Biochemist: A phenylalanine juts from a helix at the centre of this site, on a helix-turn-helix transcriptional regulator from the Terrabacteria group. The target sequence is: MKTRIRELRRFYGYNQTELARSIGKTMQAVSKYELDQVEPNIATLIKMANLFNVTIDYLVKRSDYINVNSTK

The starting antibody Fv is: VH: QVQLVQSGAEVKKPGASVKVSCKGSGYDFSLYIIHWVRQAPGQRLEWIGEIKGWSGSAKYNQKFKGRVTLTVDISASTAYMELSSLRSEDTAVYYCARRSGFQLFKIWGQGTLVTVSS VL: DVVMTQSPLSLPVTPGEPASISCRSSQSLLNELGILLLNWYLQKPGQSPQLLIYGASNRASGVPDRFSGSGSGTDFTLKISRVEAEDVGVYYCMQYLESPFTFGQGTKVEIK

Predicted complex (target, then binder):
Amino acid sequence: MKTRIRELRRFYGYNQTELARSIGKTMQAVSKYELDQVEPNIATLIKMANLFNVTIDYLVKRSDYINVNSTK
Amino acid sequence: QVQLVQSGAEVKKPGASVKVSCKGSGYDFSLYIIHWVRQAPGQRLEWIGEIKGWSGSAKYNQKFKGRVTLTVDISASTAYMELSSLRSEDTAVYYCARRSGFQLFKIWGQGTLVTVSS
Amino acid sequence: DVVMTQSPLSLPVTPGEPASISCRSSQSLLNELGILLLNWYLQKPGQSPQLLIYGASNRASGVPDRFSGSGSGTDFTLKISRVEAEDVGVYYCMQYLESPFTFGQGTKVEIK
Repeated sequence: MKTRIRELRRFYGYNQTELARSIGKTMQAVSKYELDQVEPNIATLIKMANLFNVTIDYLVKRSDYINVNSTK
Repeated sequence: QVQLVQSGAEVKKPGASVKVSCKGSGYDFSLYIIHWVRQAPGQRLEWIGEIKGWSGSAKYNQKFKGRVTLTVDISASTAYMELSSLRSEDTAVYYCARRSGFQLFKIWGQGTLVTVSS
Repeated sequence: DVVMTQSPLSLPVTPGEPASISCRSSQSLLNELGILLLNWYLQKPGQSPQLLIYGASNRASGVPDRFSGSGSGTDFTLKISRVEAEDVGVYYCMQYLESPFTFGQGTKVEIK
């Protein structure tokens, strides 16, 4: 499954360690997500989508439209 | 609900310093970046800088570097902006705002009027 | 610094009529994701700015569909299809491609 995790992480100014802390994972897990070696589970995708304020569809390249969640 | 509540209005003399607080509630403060923006009377909005809520790492508009210091108190969920060597040109409303992805900025503080007069 | 230039600076409107505000940047605002990093804000009298449009063309949550944004590269437009009384205030564009983030001069919209 291809994702926009790396691109969105970089756009928001997070390094891999910072993203990992924000979603309750290790830096190594984030690295594996970005390299398409491991798929994030649904709970992790929800956390990233909320953090980046995008839909899961955009995050996993199912949509090219940026749809934002309500503010948190 | 997500809120940013700022400290009250300040009146200062030229050469003094001011420290404005911005308390976040309704979200995990340590996950987000707080930005500071000001608006002098009748003027455009002006970006001052940003600070990471988790580390206190800050970036500044070069225009203000050397006079502005951004800090956070993570345990109090509060960001601070301190501006030193105040001039009459620094009279403005100072806002904090939270970045929410591409939505810079959906969440704003109410603003803090800082008046610099002799 | 990226310079943002708005026109007009003052826009008297009749309620029910369309309005259009232009914003131009000194360089392209297109990022590596293919997104135009240009937002629009409304500041109503006595209030904090409120986000209307992000990424040049996406309405923020809760913004009426009479507001629309468009643009390419360096030229951007905010349109209000039918102006209402609550739409009065100052409209700003902002670029966030590069630090420092910079705003246009503002366009004051008022009922004539």

Structural biologist: Every structure and binding change here is computed, with none confirmed by measurement. Binder residues carry HC or LC, for heavy or light chain, and target residues have no prefix. Numbering is sequential along each chain.

Biochemist: Take HC L to F at position 31 and HC F to Y at position 102. The leucine meets S22 and makes a backbone hydrogen bond to Y14; the phenylalanine nestles among L8, F11, Y12, V54 and I66. How does this variant fare?

Structural biologist: It is predicted to fare worse than the start, and cannot be placed reliably. A hydroxyl may suit that greasy pocket poorly, but either replacement could be responsible.

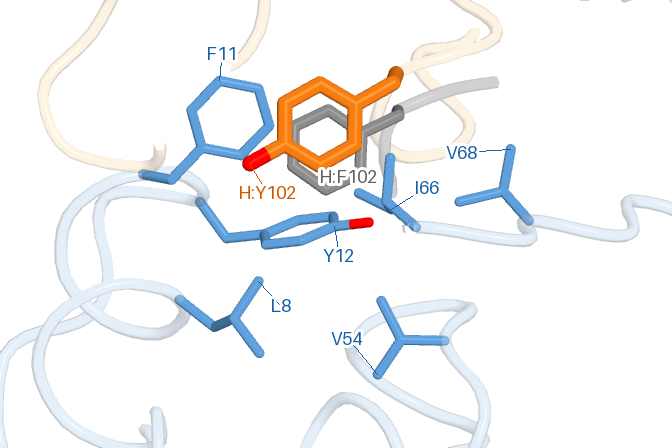
HC F to Y at position 102 near L8, F11 and I66, with the old side chain gray, the new orange and target residues blue. These views use one predicted model apiece and draw its polar contacts as dashes; the text counts only contacts that most of the models share.

Biochemist: Does HC Q to E at position 103, with LC L to I at position 33, damage the interface? The glutamine grazes N53 and V68; the leucine rests against E7 and F11.

Structural biologist: No, predicted binding holds, and the start remains the working design. The glutamate brushes S70, while the isoleucine keeps only E7.

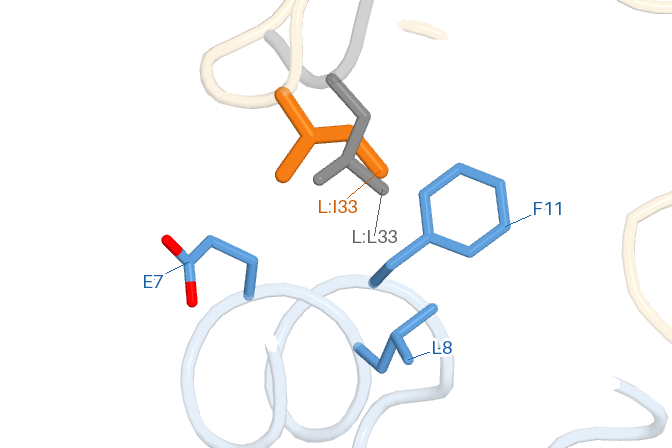
LC L to I at position 33, near E7, L8 and F11.

Biochemist: HC S100 makes a backbone hydrogen bond to N53, and LC N31 skims F11. Is binding stronger with HC S to G at position 100 and LC N to R at position 31?

Structural biologist: No, it is modelled as weaker, with no dependable structure. Glycine might loosen the loop, or arginine might crowd F11.

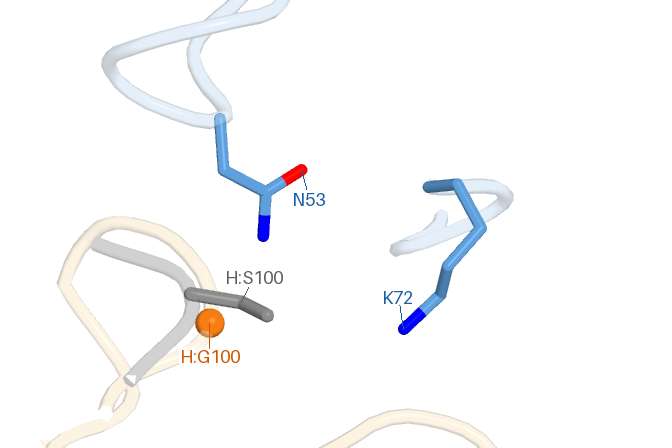
HC S to G at position 100, near N53 and K72.

Biochemist: Would HC R to M at position 99 and LC I to V at position 35 leave binding unaffected? The arginine hardly reaches F11 and Y12; the isoleucine lies against I66.

Structural biologist: No, predicted binding rises greatly, and this becomes the working design. Methionine settles against F11 and Y12, and valine retains I66. An uncharged, flexible chain plausibly suits those rings, though the replacements are not tested separately.

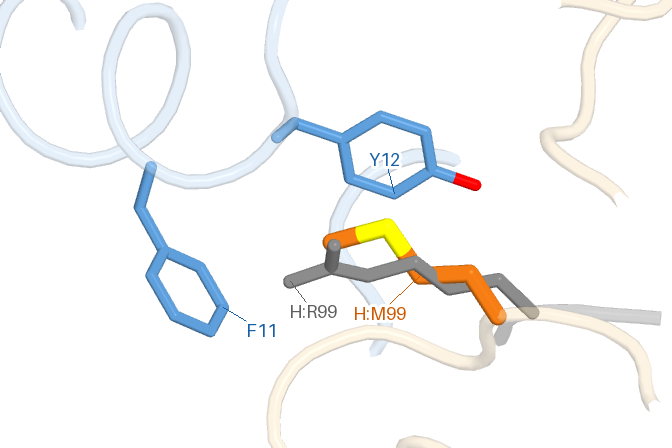
HC R to M at position 99, beside F11 and Y12.

Biochemist: Should I order HC S to A at position 30 with LC L to K at position 33? The serine grazes R21, and the leucine now meets R4 and E7.

Structural biologist: Expect far worse binding. The complex is uncertain, but lysine would bring positive charge near R4, a possible cause.

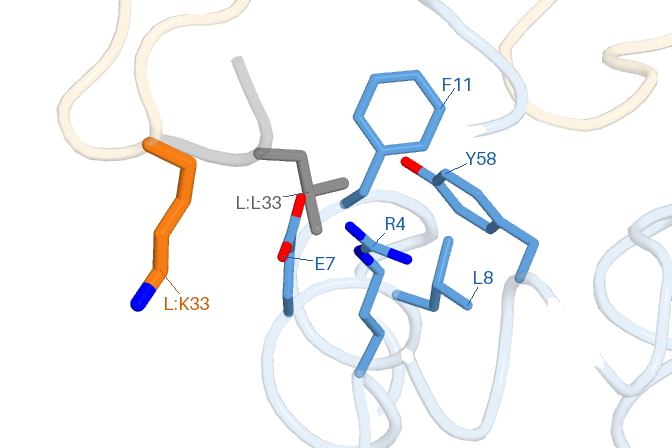
LC L to K at position 33, near R4, E7 and L8.

Biochemist: LC E32 contacts E7 and forms a salt bridge with R10; LC Y54 contacts I66 and hydrogen-bonds to N67. LC E to N at position 32 with LC Y to N at position 54 would impair recognition. True?

Structural biologist: True, and severely, in the prediction. No trustworthy arrangement emerges, but asparagines supply neither the charge nor the aromatic surface, which may explain it.

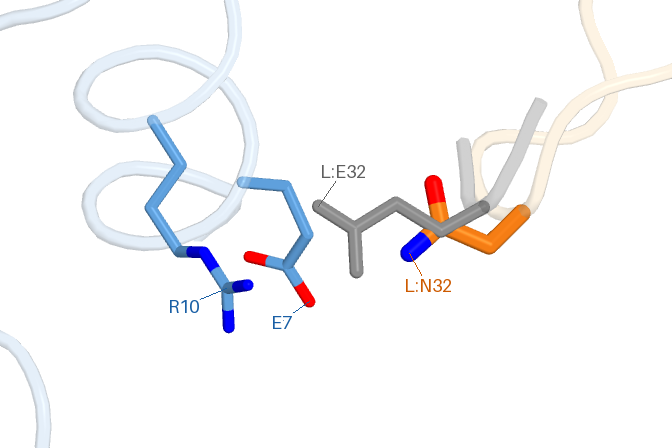
LC E to N at position 32, near E7 and R10.

Biochemist: How does HC G to S at position 101 fare with LC L to I at position 33? The glycine lightly contacts F11, Y12, F52 and N53; the leucine meets R4 and E7.

Structural biologist: Far worse, by computation, and its placement is unclear. Because that isoleucine is tolerated in an earlier variant, I suspect serine lacks room, although the background differs.

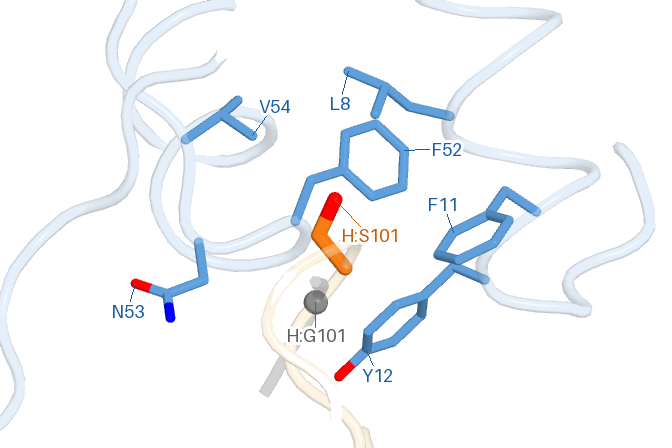
HC G to S at position 101, among F11, Y12, F52 and N53.

Biochemist: Do HC I to E at position 33 and LC G to A at position 55 harm the interface? The isoleucine brushes Y12; the glycine has no lasting contact.

Structural biologist: Yes, binding is expected to suffer. Glutamate skims Y12, alanine skims I66, and HC K52 loses its salt bridge to E18. Perhaps the new acid competes for that lysine.

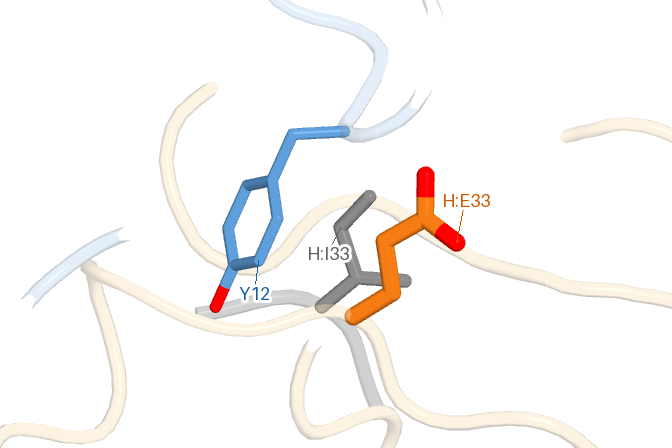
HC I to E at position 33, beside Y12.

Biochemist: Do LC N to S at position 31 and LC L to A at position 37 give a stronger binder? The asparagine grazes F11, and the leucine presses against it.

Structural biologist: No, a much weaker one is predicted. Both smaller residues lose F11, probably leaving it poorly enclosed. LC L33 gains F11 contact and a backbone hydrogen bond to Y58, and HC G101 gains one to Y12, without compensating.

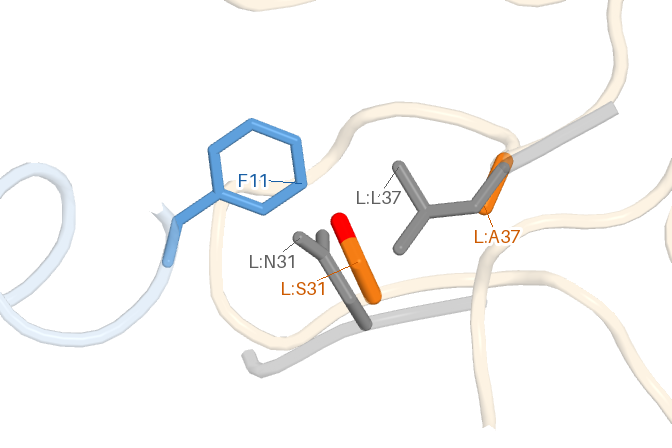
LC L to A at position 37 and LC N to S at position 31, beside F11.

Biochemist: Is binding unchanged by HC S to R at position 30 and LC E to Q at position 32? The serine just reaches R21; the glutamate engages E7 and R10.

Structural biologist: No, computed binding drops. Neither new residue holds a contact, though LC S57 gains a backbone hydrogen bond to T71. Glutamine is nearly glutamate's shape, suggesting that the charge matters.

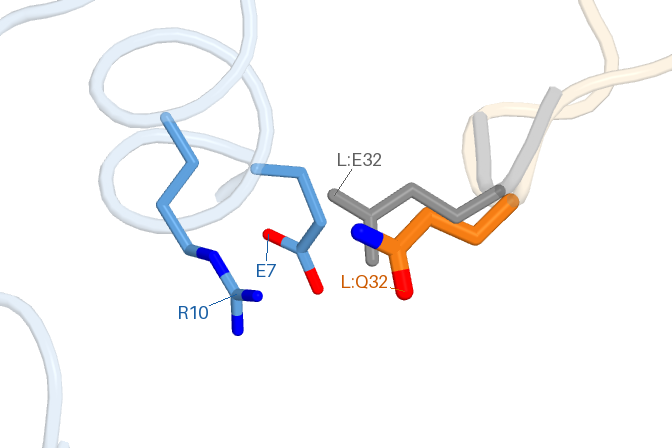
LC E to Q at position 32, near E7 and R10.

Biochemist: I'm considering LC V to R at position 35 with LC L to V at position 37. The old residues cover I66 and F11, respectively. Better or worse?

Structural biologist: Predicted binding is far worse, with no credible docking. Arginine may be too large and polar beside I66, and valine too short for F11.

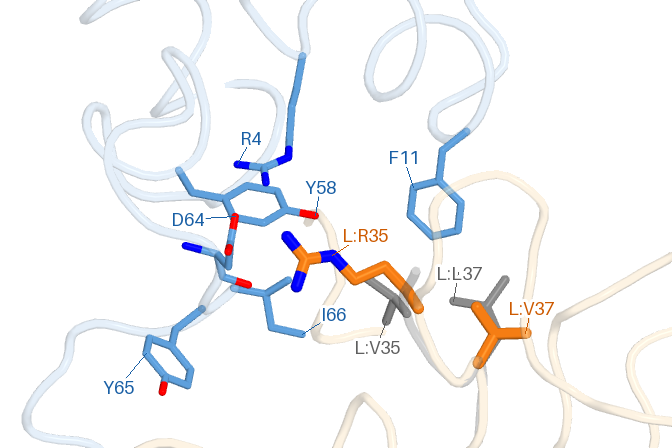
LC V to R at position 35 and LC L to V at position 37, overlaid on the earlier design's pose near F11 and I66.

Biochemist: HC L31 contacts Y14 and S22, while HC G101 skirts F11, Y12, F52 and N53. HC L to I at position 31 with HC G to H at position 101 impairs recognition. True?

Structural biologist: True, modelled recognition falls sharply. The geometry is unresolved, but histidine, like serine before it, may not fit where glycine does.

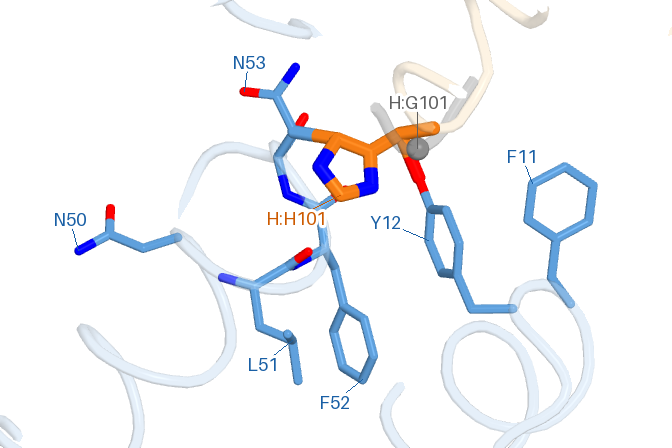
HC G to H at position 101, among F11, Y12, F52 and N53.

Biochemist: How about HC W to H at position 54 with LC R to F at position 59? The tryptophan spans Y14, E18 and R21, hydrogen-bonding to E18; the arginine has no regular partner.

Structural biologist: It fares better in the prediction and becomes the working design. Histidine keeps Y14 and E18; phenylalanine leans on K72, and its backbone hydrogen-bonds to that of S70. HC I33 and HC K52 also close onto Y14, and LC N58 onto S70. The gain may come from either patch.

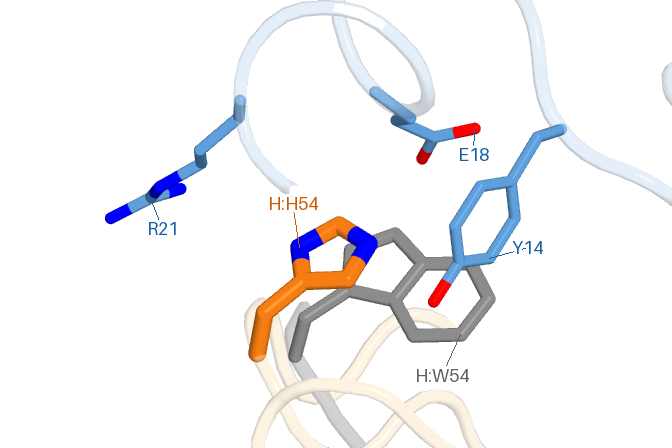
HC W to H at position 54, near Y14, E18 and R21.

Biochemist: Do HC H to F at position 54 and LC V to I at position 35 hurt? The histidine meets Y14 and E18, and the valine I66.

Structural biologist: No, computed binding holds, so the working design stays. Phenylalanine shifts to R21, and isoleucine keeps I66. That tolerance hints that HC M99 drives the earlier large gain.

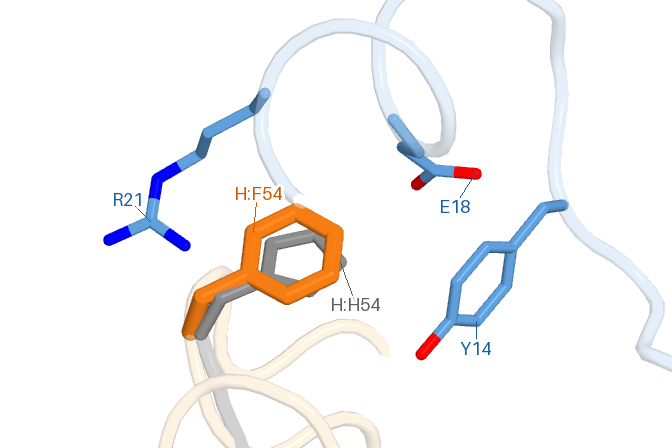
HC H to F at position 54, near Y14, E18 and R21.

Biochemist: Is binding stronger with HC S to L at position 30 and HC F to L at position 102? The serine now brushes Y14; the phenylalanine sits among L8, F11 and I66.

Structural biologist: No, it is predicted to be far weaker. Both leucines keep those partners, though LC F59 loses K72. The contacts hardly explain so large a drop; leucine may fill the pocket less fully.

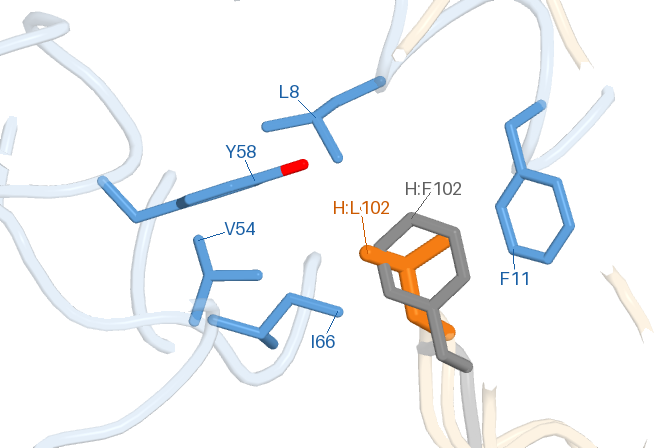
HC F to L at position 102, among L8, F11 and I66.

Biochemist: Would HC Y to F at position 32 and LC N to L at position 58 leave binding as it is? The tyrosine skims Y12, Y14, N50 and L51; the asparagine hydrogen-bonds to S70.

Structural biologist: No, modelled binding drops. Phenylalanine grazes only Y12 and L51, and leucine moves onto I66, which LC Y54 loses. Removing either polar group could contribute.

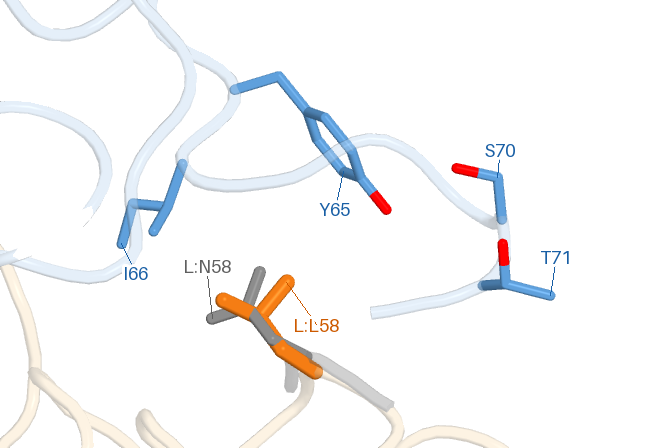
LC N to L at position 58, near I66 and S70.

Biochemist: Which design ranks best overall?

Structural biologist: The one carrying HC R to M at position 99, HC W to H at position 54, LC I to V at position 35 and LC R to F at position 59. It is predicted to bind far better than the start, with a confidently modelled interface: VH: QVQLVQSGAEVKKPGASVKVSCKGSGYDFSLYIIHWVRQAPGQRLEWIGEIKGHSGSAKYNQKFKGRVTLTVDISASTAYMELSSLRSEDTAVYYCARMSGFQLFKIWGQGTLVTVSS VL: DVVMTQSPLSLPVTPGEPASISCRSSQSLLNELGVLLLNWYLQKPGQSPQLLIYGASNFASGVPDRFSGSGSGTDFTLKISRVEAEDVGVYYCMQYLESPFTFGQGTKVEIK

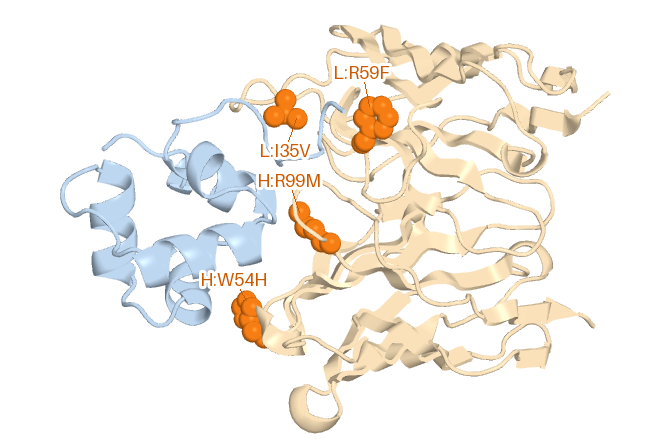
The final complex, with the target pale blue, the binder pale orange and side chains differing from the start as orange spheres.

Biochemist: So what does this target want?

Structural biologist: Allowing for the paired replacements, the predictions favor a hydrophobic enclosure around F11, Y12 and I66: phenylalanine at HC 102, methionine at HC 99, leucine at LC 37, valine or isoleucine at LC 35, and the rings of LC Y54 and LC Y96. Around it, they favor complementary charges, LC E32 for R10 and HC K52 for E18, with backbone hydrogen bonds from HC L31 and HC S100. The edges suit a modest ring at HC 54, an aliphatic chain at LC 33, and LC N58 and LC F59 along S70 and K72. They disfavor enlarging HC G101, shrinking the side chains that enclose F11, neutralizing LC E32, or putting positive charge at LC 33 or LC 35.